# Minibinder substitutions against shikimate kinase

The target is shikimate kinase from Actinomycetes bacterium.

Target sequence: MSASSSLVLVGLMGAGKSSVAAELANKASLRHLDTDRMIEASTGASVADLFAAEGEEAFRSLEFVALKEALASKERVVISTGGGIVTHDDARLLLEEHAPVVFLDVSVPVALERIGENAHERPLLGEDPFFSLTVLDRHRRLFYERVADLTMNVDEKSVEEIADQILERVGSSS

Starting binder sequence: MSLSDLSVEELVELVRNVPADGLPVLMKEALRNFTDDEADAVARLLKANASSEAMELMIHVAENPEEMREVLKESEARQ

Every structure and outcome here is a computed prediction, and none is a laboratory measurement.

## 1. Position 60

Q: In helix 4 of the binder, H60 rests against the target's R138. What does H to F at position 60 do?

A: The predicted effect is positive, and this mutant becomes the incumbent, the best design so far. F60 keeps the contact with R138 and also reaches the target's H139, while the binder's E53 and E56 lose their contacts with H139, including a hydrogen bond from E56. A less polar side chain that spans both target residues may be worth more than those losses.

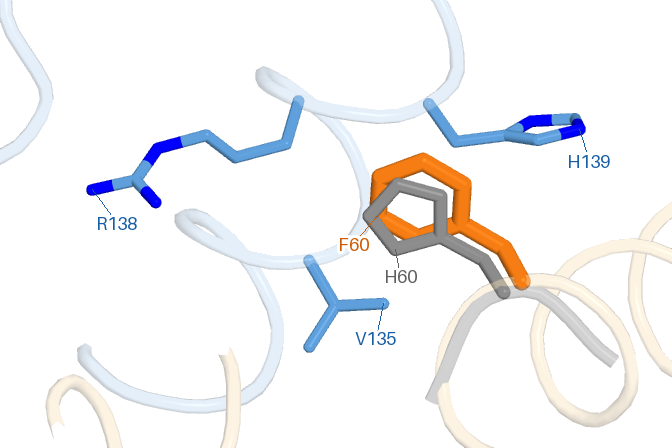
H to F at position 60 is shown with the old side chain in gray, the new one in orange, and the target's V135, R138 and H139 in blue. The close-ups each come from a single predicted structure, whose polar contacts are dashed; a bond that most other predictions lack is treated as absent in the text.

## 2. Position 57

Q: Also in helix 4, the binder's L57 nestles among the target's L124, V135, L136 and H139. How does L to V at position 57 fare?

A: Predicted binding is much weaker, so L57 stays. V57 touches only H139, and the binder's E53 regains contact with that same residue. Valine is one carbon shorter and probably cannot reach the nonpolar side chains that leucine covers.

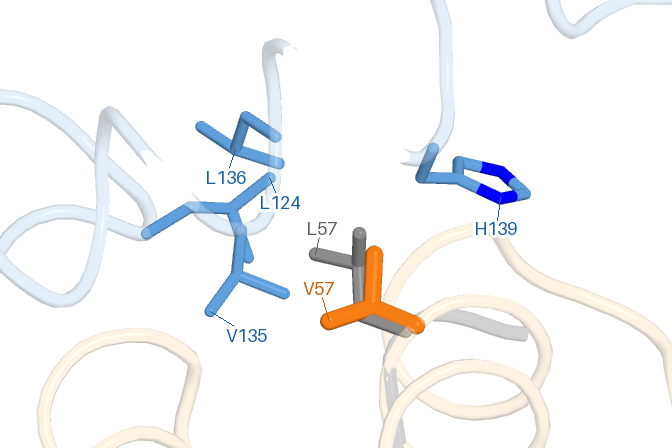
L to V at position 57 is shown with the target's L124, V135, L136 and H139.

## 3. Position 9

Q: The binder's E9, in helix 1, has no lasting contact with the target. What follows from E to D at position 9?

A: The mutant scores below the incumbent and is dropped. D9 is not in steady contact either, so the interface offers no explanation. Aspartate generally suits helices less well than glutamate, which could matter for the binder's own fold.

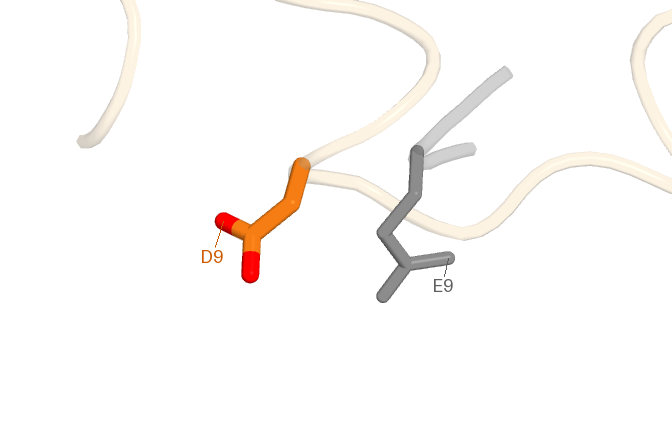
E to D at position 9 is shown, with no target residue near enough to draw.

## 4. Position 72

Q: In helix 5, the binder's L72 lies against the target's F131. What happens with H to replace it, in the substitution L to H at position 72?

A: By the model, this mutant is far less likely to bind, and leucine is retained. H72 still meets F131, so the mere presence of a contact is not enough. A flat, polar ring is probably a poor replacement for a flexible hydrocarbon side chain beside this phenylalanine.

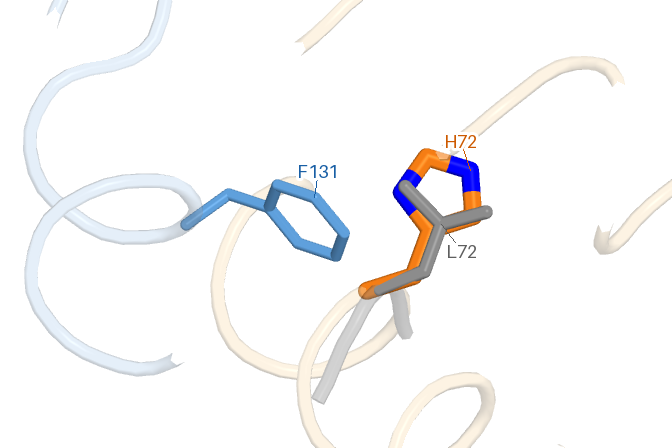
L to H at position 72 is shown with the target's F131.

## 5. Position 21

Q: The binder's D21, in helix 2, makes no consistent target contact. Does D to N at position 21 make a difference?

A: Predicted binding is about the same, and the incumbent stands. N21 only grazes the target's P123. With so little contact, the negative charge here seems to matter little.

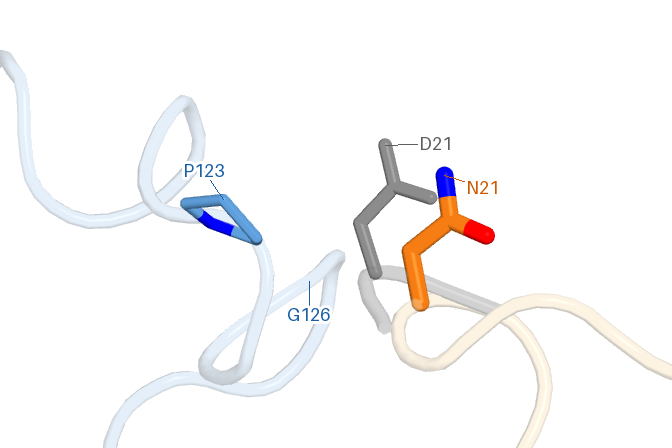
D to N at position 21 is shown with the target's P123 and G126.

## 6. Position 60

Q: The incumbent's F60 leans on the target's R138 and H139. What is the result of F to T at position 60?

A: The mutant scores roughly level with the incumbent, which keeps F60. T60 touches both residues and also the target's V135. Elsewhere, the binder's E53 and E56 regain contact with H139, and its N64 forms a hydrogen bond to R138. An aromatic ring is evidently optional, perhaps because these contacts make up for it. Both phenylalanine and threonine reach H139, which the original histidine does not.

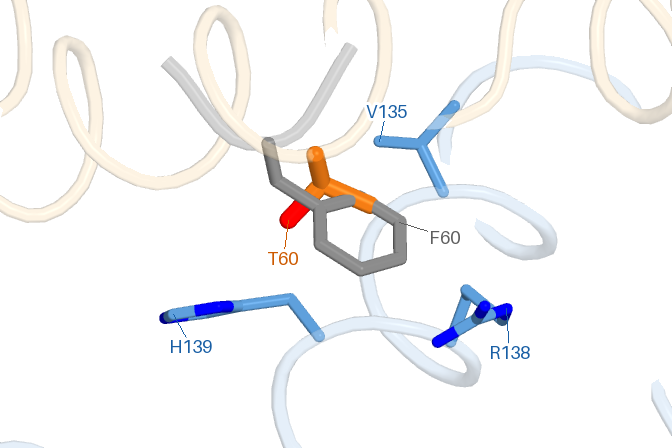
F to T at position 60 is shown with the target's V135, R138 and H139.

## 7. Position 79

Q: The binder ends in a loop residue, Q79, that forms a hydrogen bond with the target's D128. What comes of Q to H at position 79?

A: The predicted effect is negative, so Q79 remains. H79 merely brushes D128, and the hydrogen bond is gone. Glutamine's flexible arm probably places a donor beside the carboxylate more easily than a stiff ring can.

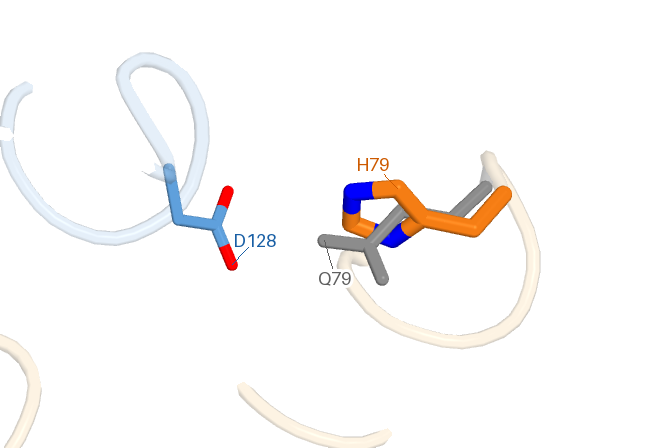
Q to H at position 79 is shown with the target's D128.

## 8. Position 25

Q: In helix 2, the binder's V25 has no regular partner on the target. How does the model respond to V to I at position 25?

A: The prediction is essentially unchanged, and the substitution is not kept. I25 finds no steady partner either, so its extra carbon appears to add nothing to the interface.

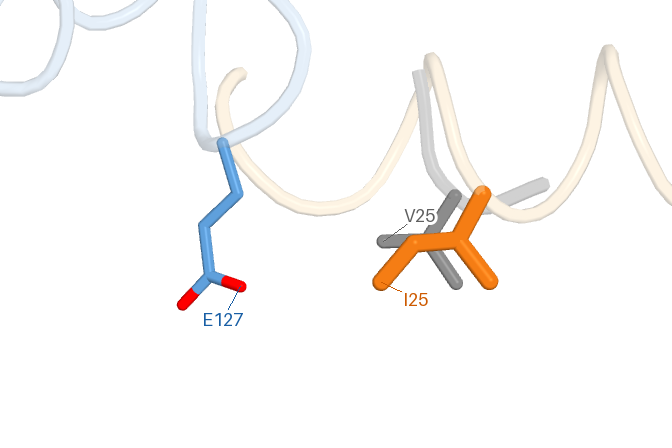
V to I at position 25 is shown with the target's E127.

## 9. Position 31

Q: The binder's L31, in helix 2, is among the side chains surrounding the target's F131. What does L to Y at position 31 bring?

A: This mutant scores far below the incumbent and is discarded. The model cannot place it on the target with confidence, so its contacts cannot be trusted. One possibility is that tyrosine's bulk and hydroxyl group do not fit a space that suits leucine.

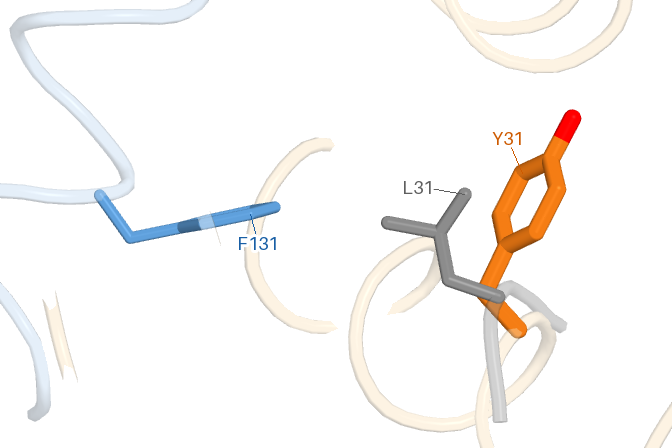
L to Y at position 31 is shown with the target's F131.

## 10. Position 53

Q: Near the start of helix 4, the binder's E53 forms salt bridges with the target's R60 and R140 and touches its T87. It also makes a backbone hydrogen bond to the target's E56, whose negative charge lies close to its own. What is the effect of E to P at position 53?

A: By the model, the mutant is more likely to bind, and it becomes the incumbent, carrying P53 and F60. P53 simply sits against the target's E56. The salt bridges, the hydrogen bond and the T87 contact disappear, and the binder's V61 loses touch with the target's V135. Proline may steady the first turn of the helix while fitting snugly against the target. Relief of the charge repulsion could contribute, but this mutant does not separate the two effects.

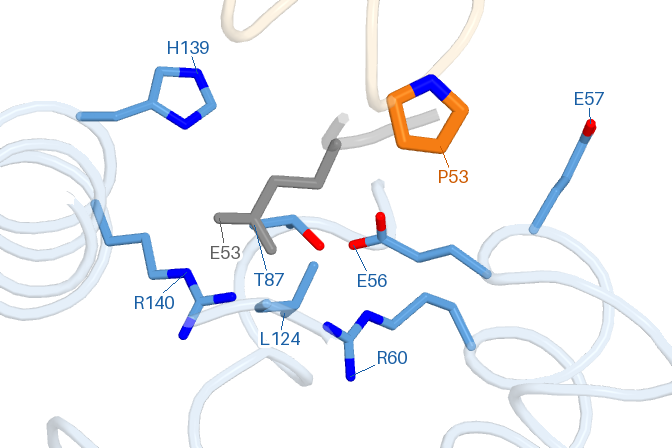
E to P at position 53 is shown with the target's E56, E57, R60, T87, L124, H139 and R140.

## 11. Position 74

Q: In helix 5, the binder's E74 lies along the target's F130. Where does E to M at position 74 lead?

A: The predicted effect is about neutral, so E74 stays. M74 touches the same ring. The binder's P53 gains contact with the target's E57, while its M27 loses contact with V135. Glutamate's carbon stem may already supply what F130 needs at this spot.

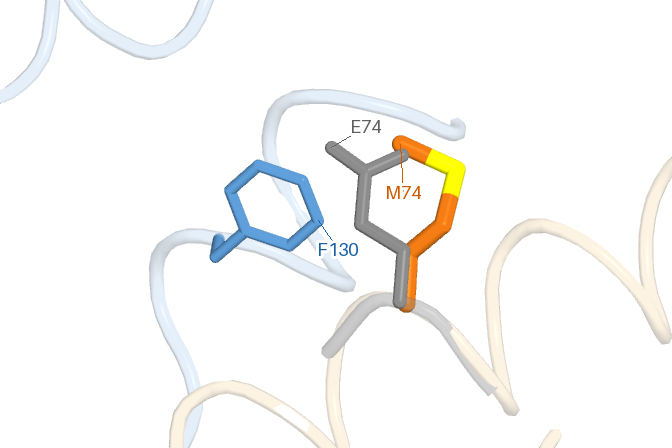
E to M at position 74 is shown with the target's F130.

## 12. Position 8

Q: The binder's V8, early in helix 1, has no persistent contact with the target. How does V to P at position 8 turn out?

A: Predicted binding is stronger, and the incumbent now carries P8, P53 and F60. P8 has no steady target contact, although P53 now also touches the target's E57. That contact appears with M74 too, without a gain, so it is a doubtful explanation. Proline often suits the beginning of a helix and may help the binder hold its shape.

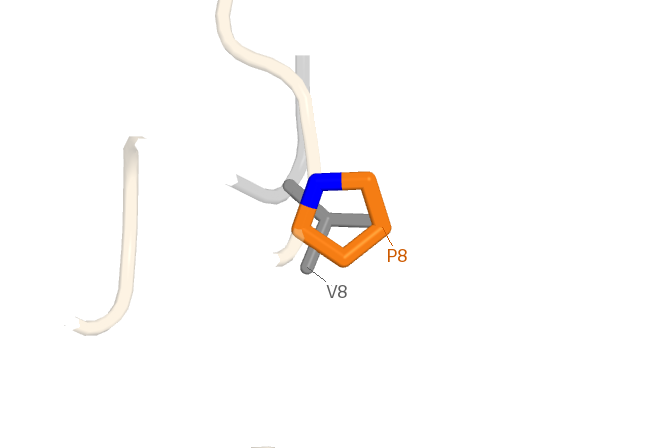
V to P at position 8 is shown, with no target residue within drawing range.

## 13. Position 28

Q: From helix 2, the binder's K28 presses against the target's D128 and F131 and forms a salt bridge with D128. What happens with K to N at position 28?

A: The mutant is less likely to bind, by the model, and K28 is kept. N28 holds no steady contact with the target. Short and neutral, asparagine probably fails at both of lysine's jobs: laying a carbon chain against F131 and bringing a positive charge to D128.

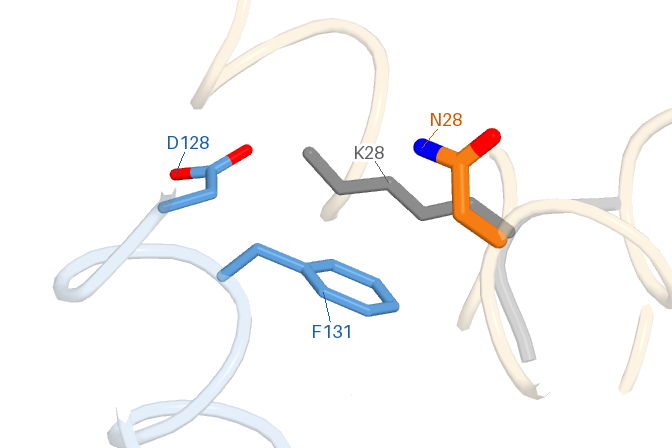
K to N at position 28 is shown with the target's D128 and F131.

## 14. Position 24

Q: The binder's P24, in helix 2, only skims the target's L124, F131 and S132. What does P to G at position 24 change?

A: The mutant and the incumbent score about alike, and P24 remains. G24 keeps faint contact with F131 and S132 but not L124. Neither the proline ring nor its light touch seems important here.

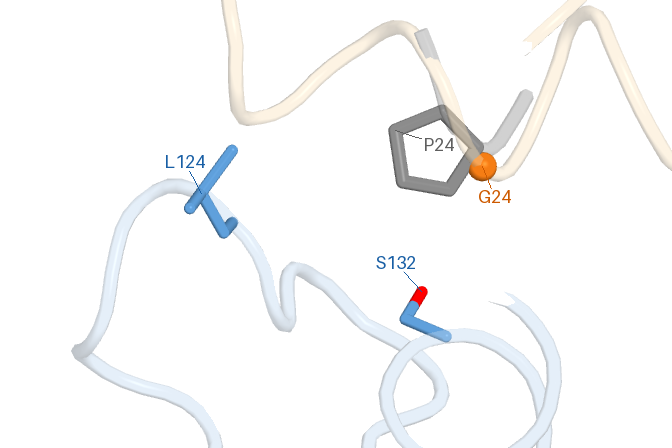
P to G at position 24 is shown with the target's L124 and S132.

## 15. Position 53

Q: The incumbent's P53 rests on the target's E56 and E57. How does P to A at position 53 compare?

A: The predicted effect is strongly negative, so P53 stays. No reliable binding arrangement emerges for this mutant. Alanine also lacks glutamate's charge, so removing the repulsion cannot by itself account for proline's advantage. Proline's rigidity or shape probably matters, whereas alanine offers neither that ring nor glutamate's salt bridges.

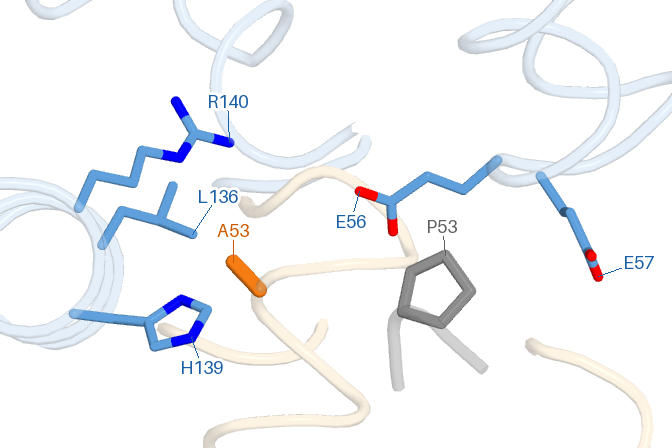
P to A at position 53 is shown with the mutant laid onto the earlier design's pose, beside the target's E56, E57, L136, H139 and R140.

## 16. Position 72

Q: The binder's L72 still adjoins the target's F131. What is the outcome of L to F at position 72?

A: Predicted binding is weaker, and the incumbent is unchanged. F72 keeps the contact with F131, and the loss is smaller than with histidine. Together, the two mutants suggest that this position prefers a nonpolar side chain, and leucine's shape over a flat ring.

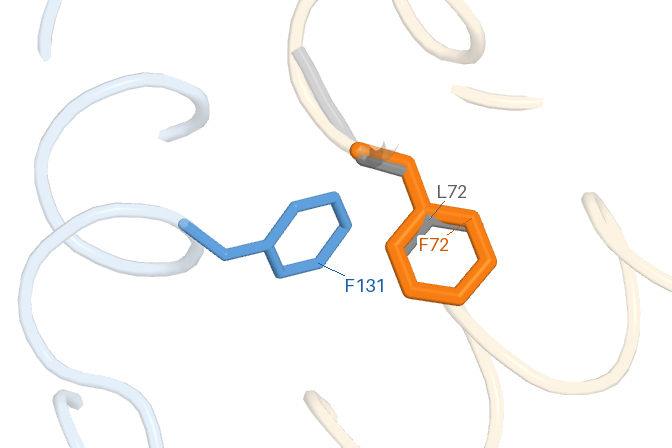
L to F at position 72 is shown with the target's F131.

## The final design

The best design overall is the one from mutant 12, combining V to P at position 8, E to P at position 53 and H to F at position 60. It scores far above the starting binder, and its predicted interface is confident.

Final binder sequence: MSLSDLSPEELVELVRNVPADGLPVLMKEALRNFTDDEADAVARLLKANASSPAMELMIFVAENPEEMREVLKESEARQ

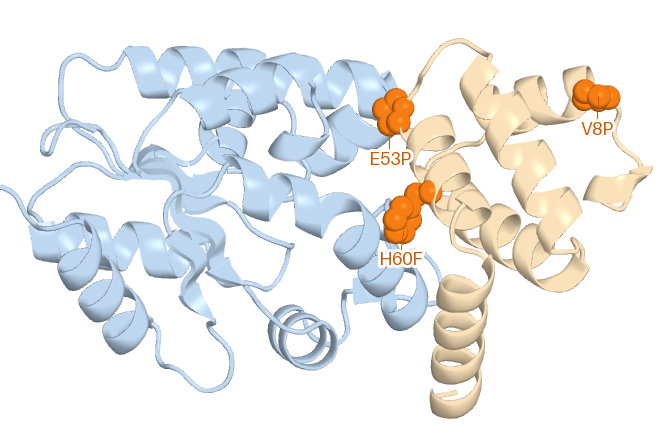
The whole final complex is shown with the target in pale blue, the binder in pale orange, and the side chains that differ from the start as orange spheres.

## What this target wants from a binder

The predictions favor close nonpolar packing along the target helix running from F130 to H139. The binder's M27, K28, L31, V71, L72 and S75 surround the target's F131, while L57 covers V135, L136 and H139. Leucine is preferred at binder positions 31, 57 and 72, where every replacement tried, whether shorter, bulkier or more polar, weakens predicted binding.

At the target's D128, the model favors a long, positive side chain at binder position 28 and a flexible hydrogen bond donor at position 79, so asparagine and histidine, respectively, are best avoided. Beside the target's R138 and H139, phenylalanine and threonine serve about equally at binder position 60. The binder's E67 adds a salt bridge to R138, though no mutant tests its value.

Facing the target's E56 and E57, binder position 53 does best with proline and poorly with alanine. Away from the interface, the predictions favor proline at position 8 and glutamate over aspartate at position 9, possibly for the sake of the fold. The substitutions tried at binder positions 21, 24, 25 and 74 make little predicted difference.